# A nanobody against TsaE, one side chain at a time

On a helix of Bacteroidia TsaE, a protein of tRNA threonylcarbamoyladenosine biosynthesis, a glutamate sits at the edge of a hydrophobic patch. The nanobody described here meets both the charge and the patch. All structures and binding effects below come from computation, and none has been measured.

Target: MGDGTVFALYGDMGVGKTTLIKAICKELGVEETVTSPTFAIVNEYSLPDGAPVYHFDCYRVEKLEELVDLGFEEYVYSDALCFIEWPELVEPLLPEGTVKVTIRGRDNGSRVVDINR

Starting nanobody: QVQLVESGGRLVQTGGSLRLSCAASGDTFGRLRMGWFRQAPGKEREFVAAIIWFNGRTYYADSVAGRFTISRDNAKNTVALQMNSLKPEDTAIYYCAASAIGSEALVTRYWGQGTQVTVSS

Here is the predicted structure of the unmutated complex.
Amino acid sequence: MGDGTVFALYGDMGVGKTTLIKAICKELGVEETVTSPTFAIVNEYSLPDGAPVYHFDCYRVEKLEELVDLGFEEYVYSDALCFIEWPELVEPLLPEGTVKVTIRGRDNGSRVVDINR
Amino acid sequence: QVQLVESGGRLVQTGGSLRLSCAASGDTFGRLRMGWFRQAPGKEREFVAAIIWFNGRTYYADSVAGRFTISRDNAKNTVALQMNSLKPEDTAIYYCAASAIGSEALVTRYWGQGTQVTVSS
Repeated sequence: MGDGTVFALYGDMGVGKTTLIKAICKELGVEETVTSPTFAIVNEYSLPDGAPVYHFDCYRVEKLEELVDLGFEEYVYSDALCFIEWPELVEPLLPEGTVKVTIRGRDNGSRVVDINR
Repeated sequence: QVQLVESGGRLVQTGGSLRLSCAASGDTFGRLRMGWFRQAPGKEREFVAAIIWFNGRTYYADSVAGRFTISRDNAKNTVALQMNSLKPEDTAIYYCAASAIGSEALVTRYWGQGTQVTVSS
């Protein structure tokens, strides 16, 4: 596992987390419409070679058990590309090597991104 | 900001082989795809080969498939292009390219300065 496949995205509502996920998926050749999974918690997309991409939105999740019951660890340890919006509650379940992406807005309307492991 | 430095371009004869290398430095954690493009005199820049960083899958232009091989070395942050069975039409400036999450939360493409490959008859 030289490079991380799990991306945890931090930032306030409307700062551009989903927009960034859309841009990444487009760069990698995903053809499906990428939207935050408001009620299903997870959406699945396909890379051109058929490999899955999992997109989580944990905004509405209230308890860690909901994600455990969904099988969250099976997704993030599957070697598939995973994007997680609002990852704060699920931090205990994230694999070592998860790429942490923090997006902050500036006063001039631009955005700053910080990427850490 | 990702910086890319190519090396290995030179003059070779038709049928020969050449290996190009590209070293990446800077903020490389958000890397998505790395690869090679080329531009011959009077032509548009064209795709040659790419590798998807997280899973290692490779893609090639039809004109080079079977002759060129892209590879990566994660430990050294490098991408290489092995070019075999070279033809005069492979003559071009070869550019390393990387797409990555940029400092403004956008997917940004970065380019090297290019390395000249010339294939003589």

Numbering runs sequentially along each chain, without an antibody scheme. The glutamate is the target's E27, which forms salt bridges with the nanobody's R33 and R109 and a hydrogen bond with its S99. Nearby, nanobody residues L32, I52, I101 and V107 cover nonpolar surface. Every swap is made in the nanobody, and each variant is compared with the working design, the best sequence up to that point.

## The helix face and the neighbouring strand

The first variant pairs R33→Q in CDR1 with Y59→F in CDR2. R33 lies against the target's E27, while Y59 only grazes the target's D49. Predicted binding is much weaker, and the complex has no reliable arrangement. Losing a salt bridge or the tyrosine hydroxyl could matter, but this pair cannot separate the two.

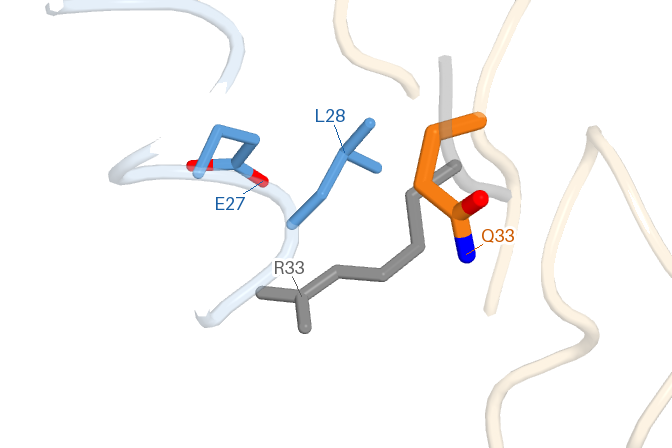
R33→Q is overlaid on the earlier pose, with the old side chain gray, the new one orange, and target E27 and L28 blue. These views use one predicted model apiece and draw its polar contacts as dashes; some don't hold up in repeat predictions, and the text doesn't count them.

Next come L32→D in CDR1 and I52→E in CDR2, whose original side chains rest on the target's I24 and L28, respectively. The result is far weaker predicted binding, with no dependable docking. Burying carboxylates against hydrocarbon, close to the acidic E27, is probably costly.

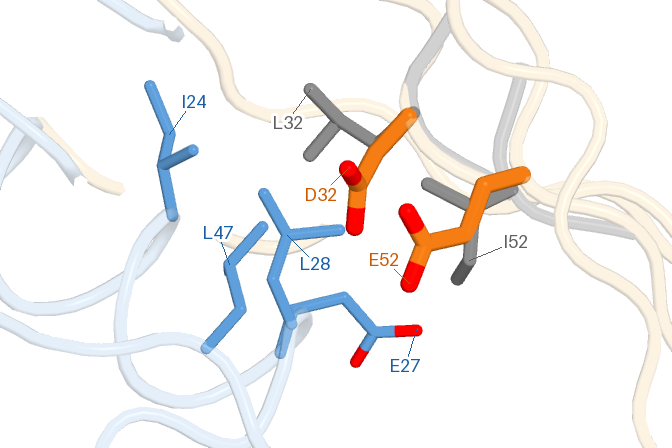
L32→D and I52→E are overlaid on the earlier pose near target I24, E27, L28 and L47.

In CDR3, S103→Y replaces a serine that shares a backbone hydrogen bond with the target's V113. Predicted binding is about the same. The tyrosine finds no lasting partner, while the nanobody's L32 picks up E27. That backbone bond seems dispensable here, though the swap is not kept.

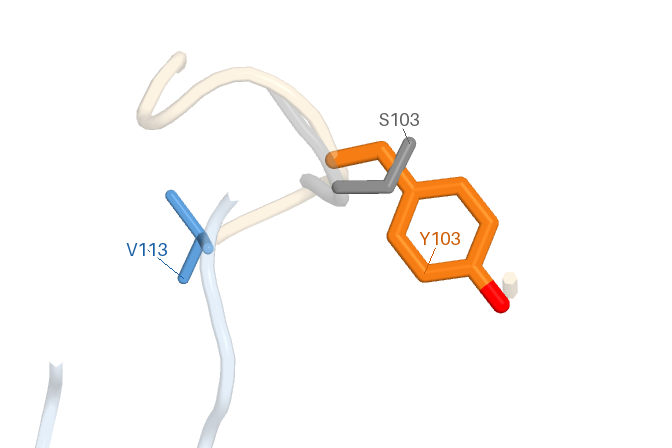
S103→Y is shown beside target V113.

G30→S adds a small side chain where CDR1 brushes the target's I115. This leaves predicted binding essentially unchanged. Serine makes the same glancing contact, suggesting that it has little to work with here.

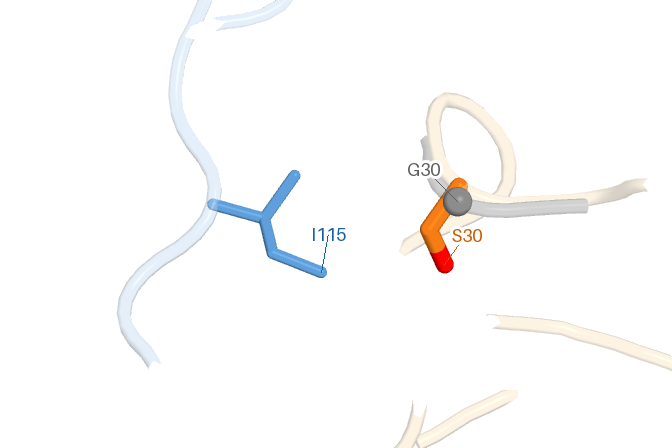
G30→S is shown near target I115.

One position earlier, F29→V removes a ring that leans on the target's R117. Predicted binding holds level. Valine settles against the target's I115 instead, apparently trading one contact for another of similar worth.

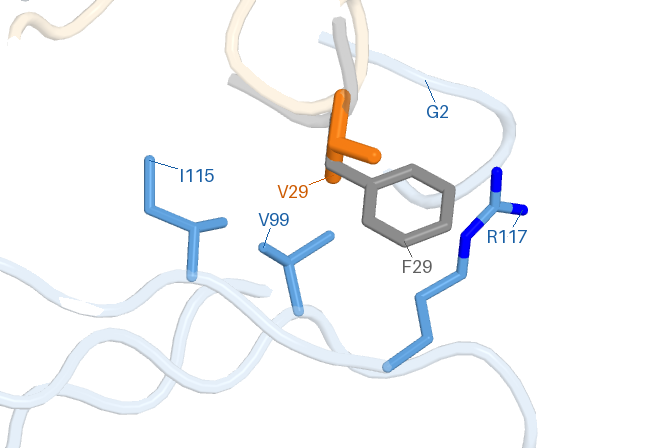
F29→V appears with target I115 and R117.

L32→Y and I101→W enlarge two side chains that share the target's I24. I101, in CDR3, also reaches the target's L20, V113 and I115. Predicted binding weakens sharply, and the nanobody cannot be placed with confidence. The space between helix and strand may be too tight for one or both rings.

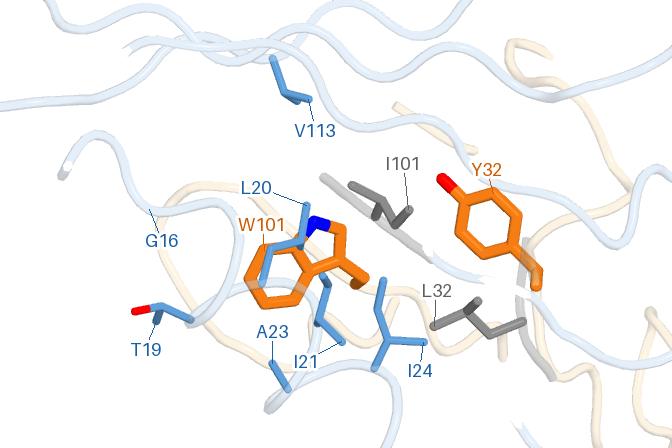
I101→W and L32→Y are overlaid on the earlier pose near target L20, A23, I24 and V113.

L32→I moves the branch point of the side chain resting on the target's I24. There is no real change in predicted binding. Isoleucine keeps I24 and adds the target's E27 and L28, and the nanobody's F54 also reaches L28. Touching more residues need not improve a design, and leucine stays.

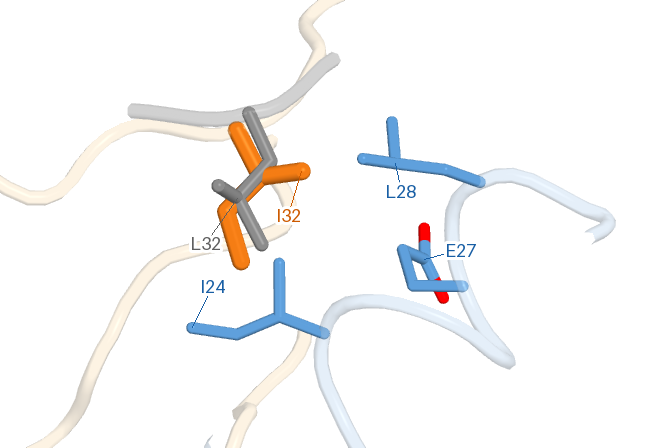
L32→I is shown against target I24, E27 and L28.

## The loop around D49 and the target's C-terminus

F29→L and Y59→L replace two aromatics, one lying on the target's R117 and the other skimming its D49. Much weaker predicted binding follows. Without a trustworthy pose, contacts cannot explain the loss or assign it to either swap.

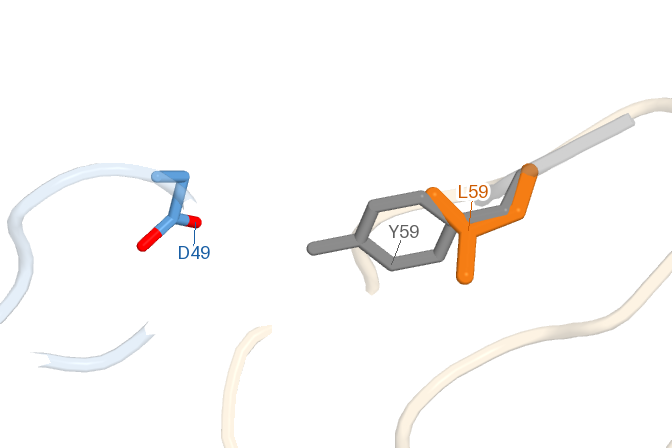
Y59→L is overlaid on the earlier pose beside target D49.

Within CDR2, N55→H and Y59→S alter residues that lightly touch the target's L47 and D49, respectively. Predicted binding is comparable to the working design's. Histidine grazes both target residues, and serine has no persistent contact. The ring at 59 therefore looks optional, at least alongside H55.

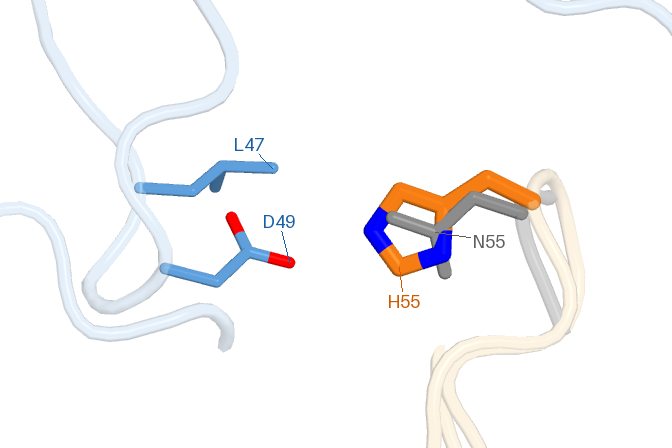
N55→H appears near target L47 and D49.

F29→W enlarges the ring on the target's R117, while S103→A trims the residue bonded to the backbone of its V113. Together they make little difference to predicted binding. Tryptophan spreads over the target's I115, N116 and R117, and alanine loses steady contact. The effects may cancel, or both may be small.

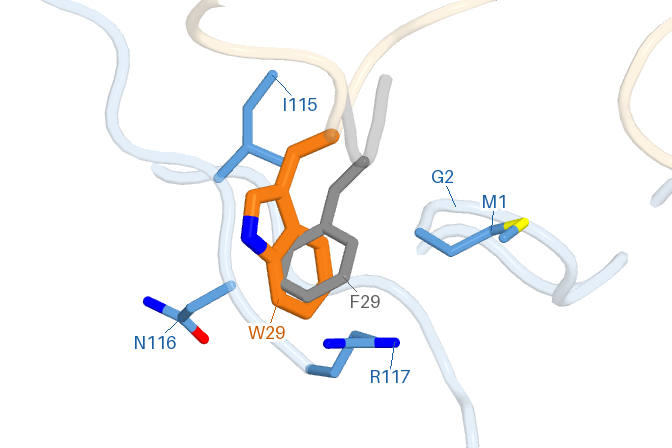
F29→W is shown with target I115, N116 and R117.

I52→F puts a ring where isoleucine meets the target's L28, and L106→T changes a CDR3 residue at the fringe of the target's L20 and R111. Predicted binding is far weaker, with no convincing pose. Crowding at 52 is plausible, although the threonine may contribute.

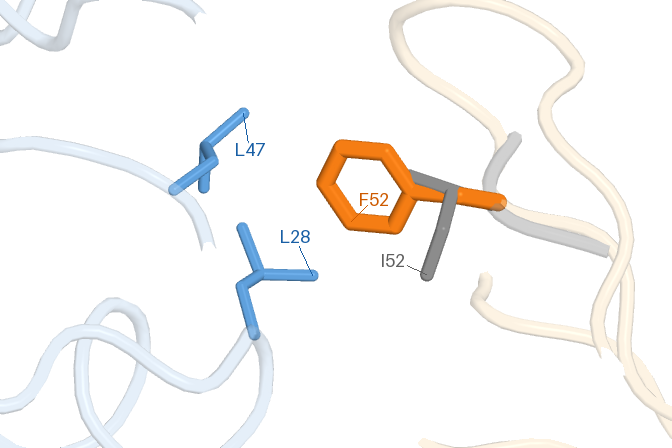
I52→F is overlaid on the earlier pose near target L28 and L47.

F29→L now comes alone, again replacing the ring on the target's R117. Predicted binding is stronger, and this variant replaces the starting sequence as the working design. Leucine lies along the target's I115, N116 and R117. Tryptophan reaches the same residues, so leucine's advantage may be one of shape. The result also casts suspicion on Y59→L in the earlier pair, though contacts do not explain why serine is tolerated there.

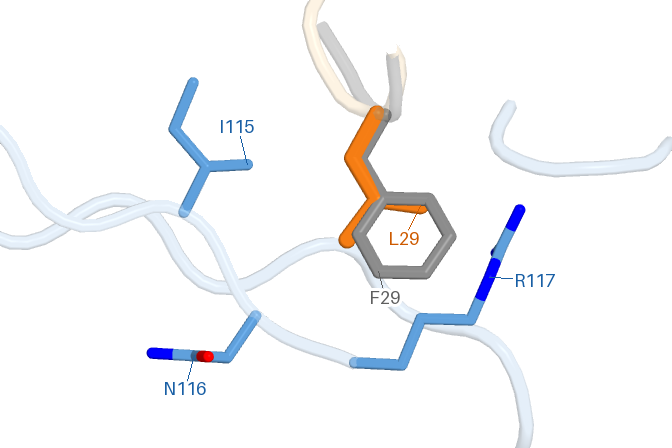
F29→L is shown against target I115, N116 and R117.

## The target's N-terminal edge and the surroundings of E27

R31→L changes a CDR1 residue with no regular partner, and F54→S removes a CDR2 ring from the target's T5, L47 and L81. The pair gives stronger predicted binding, and both swaps are carried forward. Serine keeps T5, while L31 has no steady contact. The nanobody's R33, I52 and R57 gain the target's L28, L47 and A51, respectively, and its L29 lets go of N116 and R117. A smaller residue at 54 may allow the loops to resettle, but neither swap is tested alone.

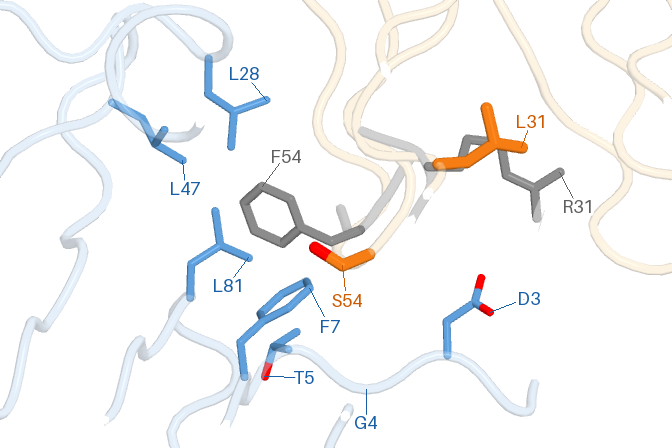
F54→S and R31→L appear with target T5, F7, L47 and L81.

S99→N lengthens the CDR3 side chain that hydrogen-bonds to the target's E27. Predicted binding becomes much weaker. Asparagine still makes that bond, and the nanobody's L29 regains R117, but its R109 loses the salt bridge to E27 and its I52 leaves L47. The larger amide probably disturbs a closely fitted group around the glutamate.

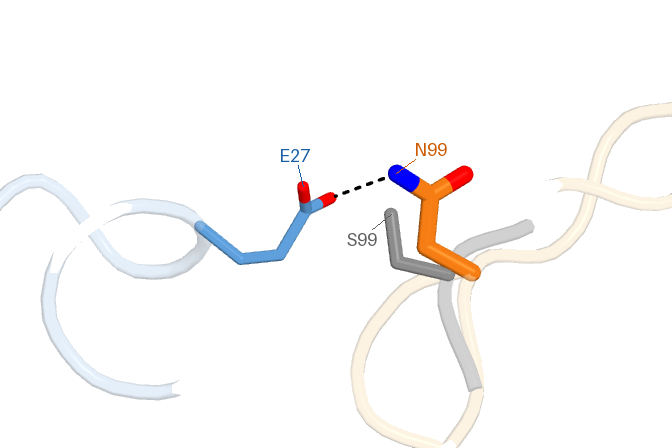
S99→N is shown beside target E27.

S54→R and S99→D put charges in place of serines that touch the target's T5 and E27, respectively. This variant's predicted binding is far weaker. Arginine hydrogen-bonds to the backbone of the target's G4 and contacts its T5, F7 and L81, but a salt bridge between nanobody R72 and target D3 disappears. Aspartate sits close to E27, making charge repulsion a likely contributor despite added packing elsewhere.

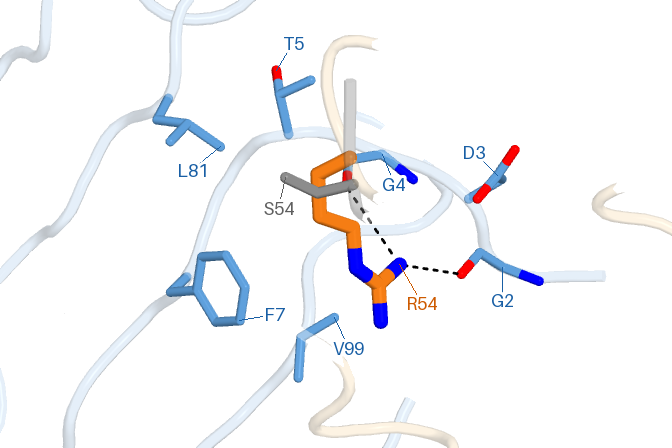
S54→R appears among target D3, G4, T5, F7 and L81.

I52→E, this time alone, replaces a side chain that now spans the target's L28 and L47. It makes predicted binding much weaker. Glutamate retains only L28, and the nanobody's R33 loses its packing and salt bridge with E27. An acid seems both to suit this nonpolar spot poorly and to unsettle the neighbouring charge pair.

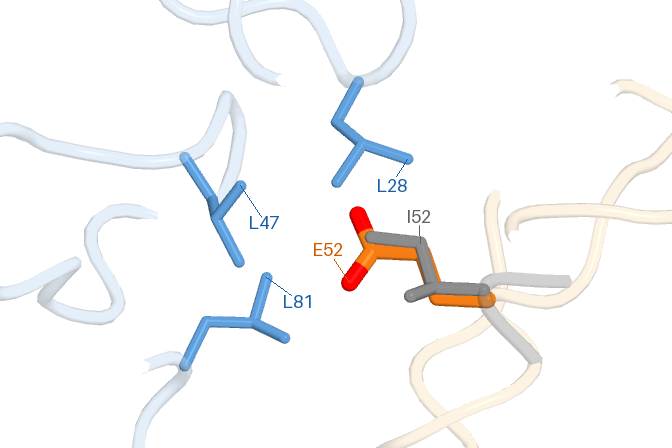
I52→E is shown with target L28, L47 and L81.

S54→L restores hydrophobic bulk where serine meets the target's T5. Predicted binding is weaker, so serine stays. Leucine reaches the target's F7 and L81, but the bridge from nanobody R72 to target D3 is lost, as in the arginine variant. Bulk here may shift the nanobody away from that interaction.

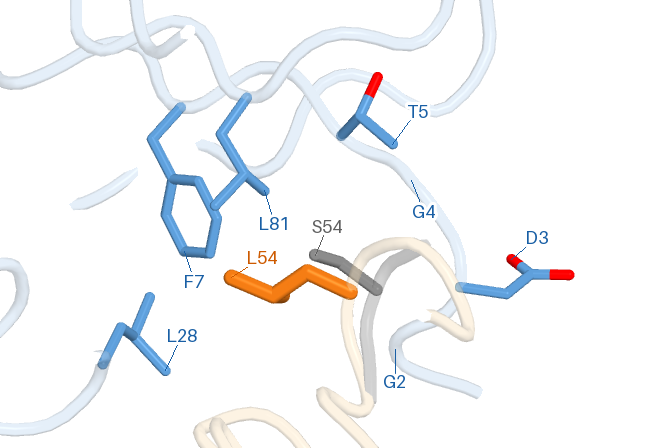
S54→L appears near target D3, T5, F7 and L81.

R33→Q returns, now with G102→T in CDR3. In the working design, R33 touches the target's E27 and L28, holding E27 through a salt bridge and a hydrogen bond to its backbone. G102 just brushes the target's V113. Predicted binding comes out stronger, and both swaps are kept.

Glutamine retains only L28, and threonine still grazes V113. The nanobody's L29 gains a backbone hydrogen bond to the target's R117, while its A105 moves from the target's I103 to R111. These adjustments may outweigh the lost bridge, though neither swap can claim the credit alone. The contrast with the first variant suggests that the effect of R33→Q depends on the other swaps present, or that Y59→F causes that earlier loss.

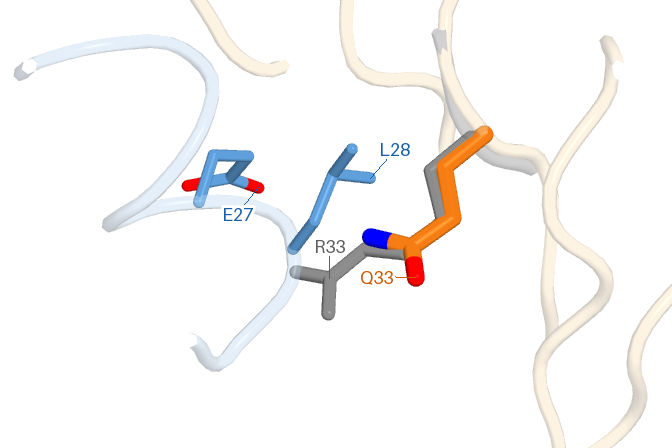
R33→Q is shown beside target E27 and L28.

L31→F places a ring on a residue that by now makes a backbone hydrogen bond to the target's R117. Weaker predicted binding results. Phenylalanine only skims the target's M1 and the bond is gone, perhaps because fitting the ring displaces the loop.

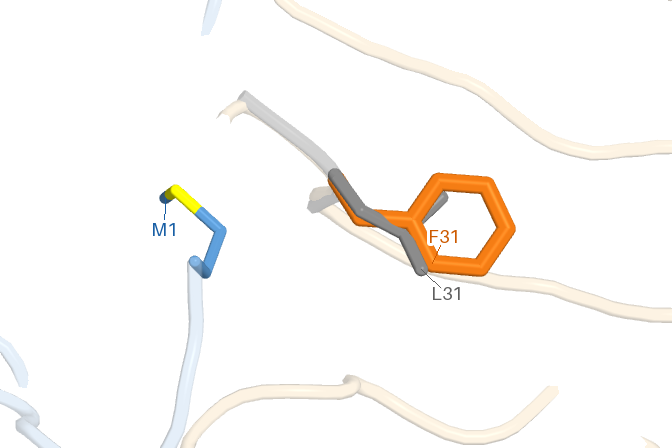
L31→F is shown near target M1.

## The interface as a whole

The best design overall carries F29→L, R31→L, R33→Q, F54→S and G102→T, and its predicted binding is much stronger than the starting nanobody's.

Final nanobody: QVQLVESGGRLVQTGGSLRLSCAASGDTLGLLQMGWFRQAPGKEREFVAAIIWSNGRTYYADSVAGRFTISRDNAKNTVALQMNSLKPEDTAIYYCAASAITSEALVTRYWGQGTQVTVSS

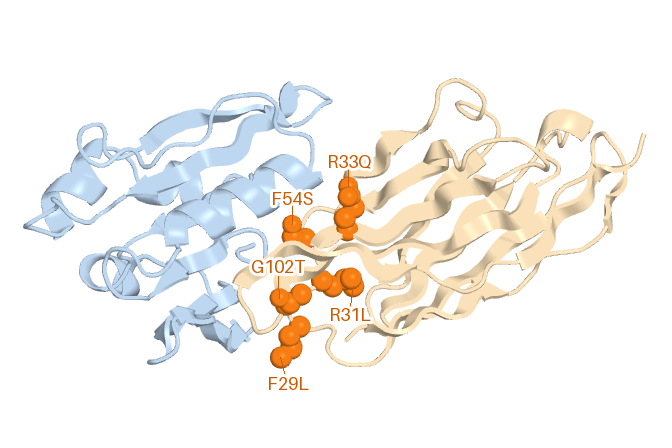
The final complex shows the target in pale blue and the nanobody in pale orange, with side chains that differ from the start as orange spheres.

The predictions favor aliphatic side chains over the target's helix face: leucine or isoleucine at nanobody position 32, together with I52, I101 and V107. Every variant that brings acids or aromatic rings to 32, 52 or 101 has much weaker predicted binding, although only I52→E is isolated. Around the target's E27, the favored arrangement is a small hydrogen-bond donor, S99, beside a positive charge, R109. Asparagine at 99 is best avoided, and probably aspartate too, while position 33 can do without its charge in the right setting.

At the edges, the predictions favor leucine at nanobody positions 29 and 31, near the target's C-terminus, and a small serine at 54, against the target's T5 and F7. The nanobody's R57 and Y59 meet the loop around D49, where changes at 59 call for caution. Extra bulk and extra contacts are no guarantee of stronger predicted binding, which appears to depend more on side chains that fit without displacing their neighbours.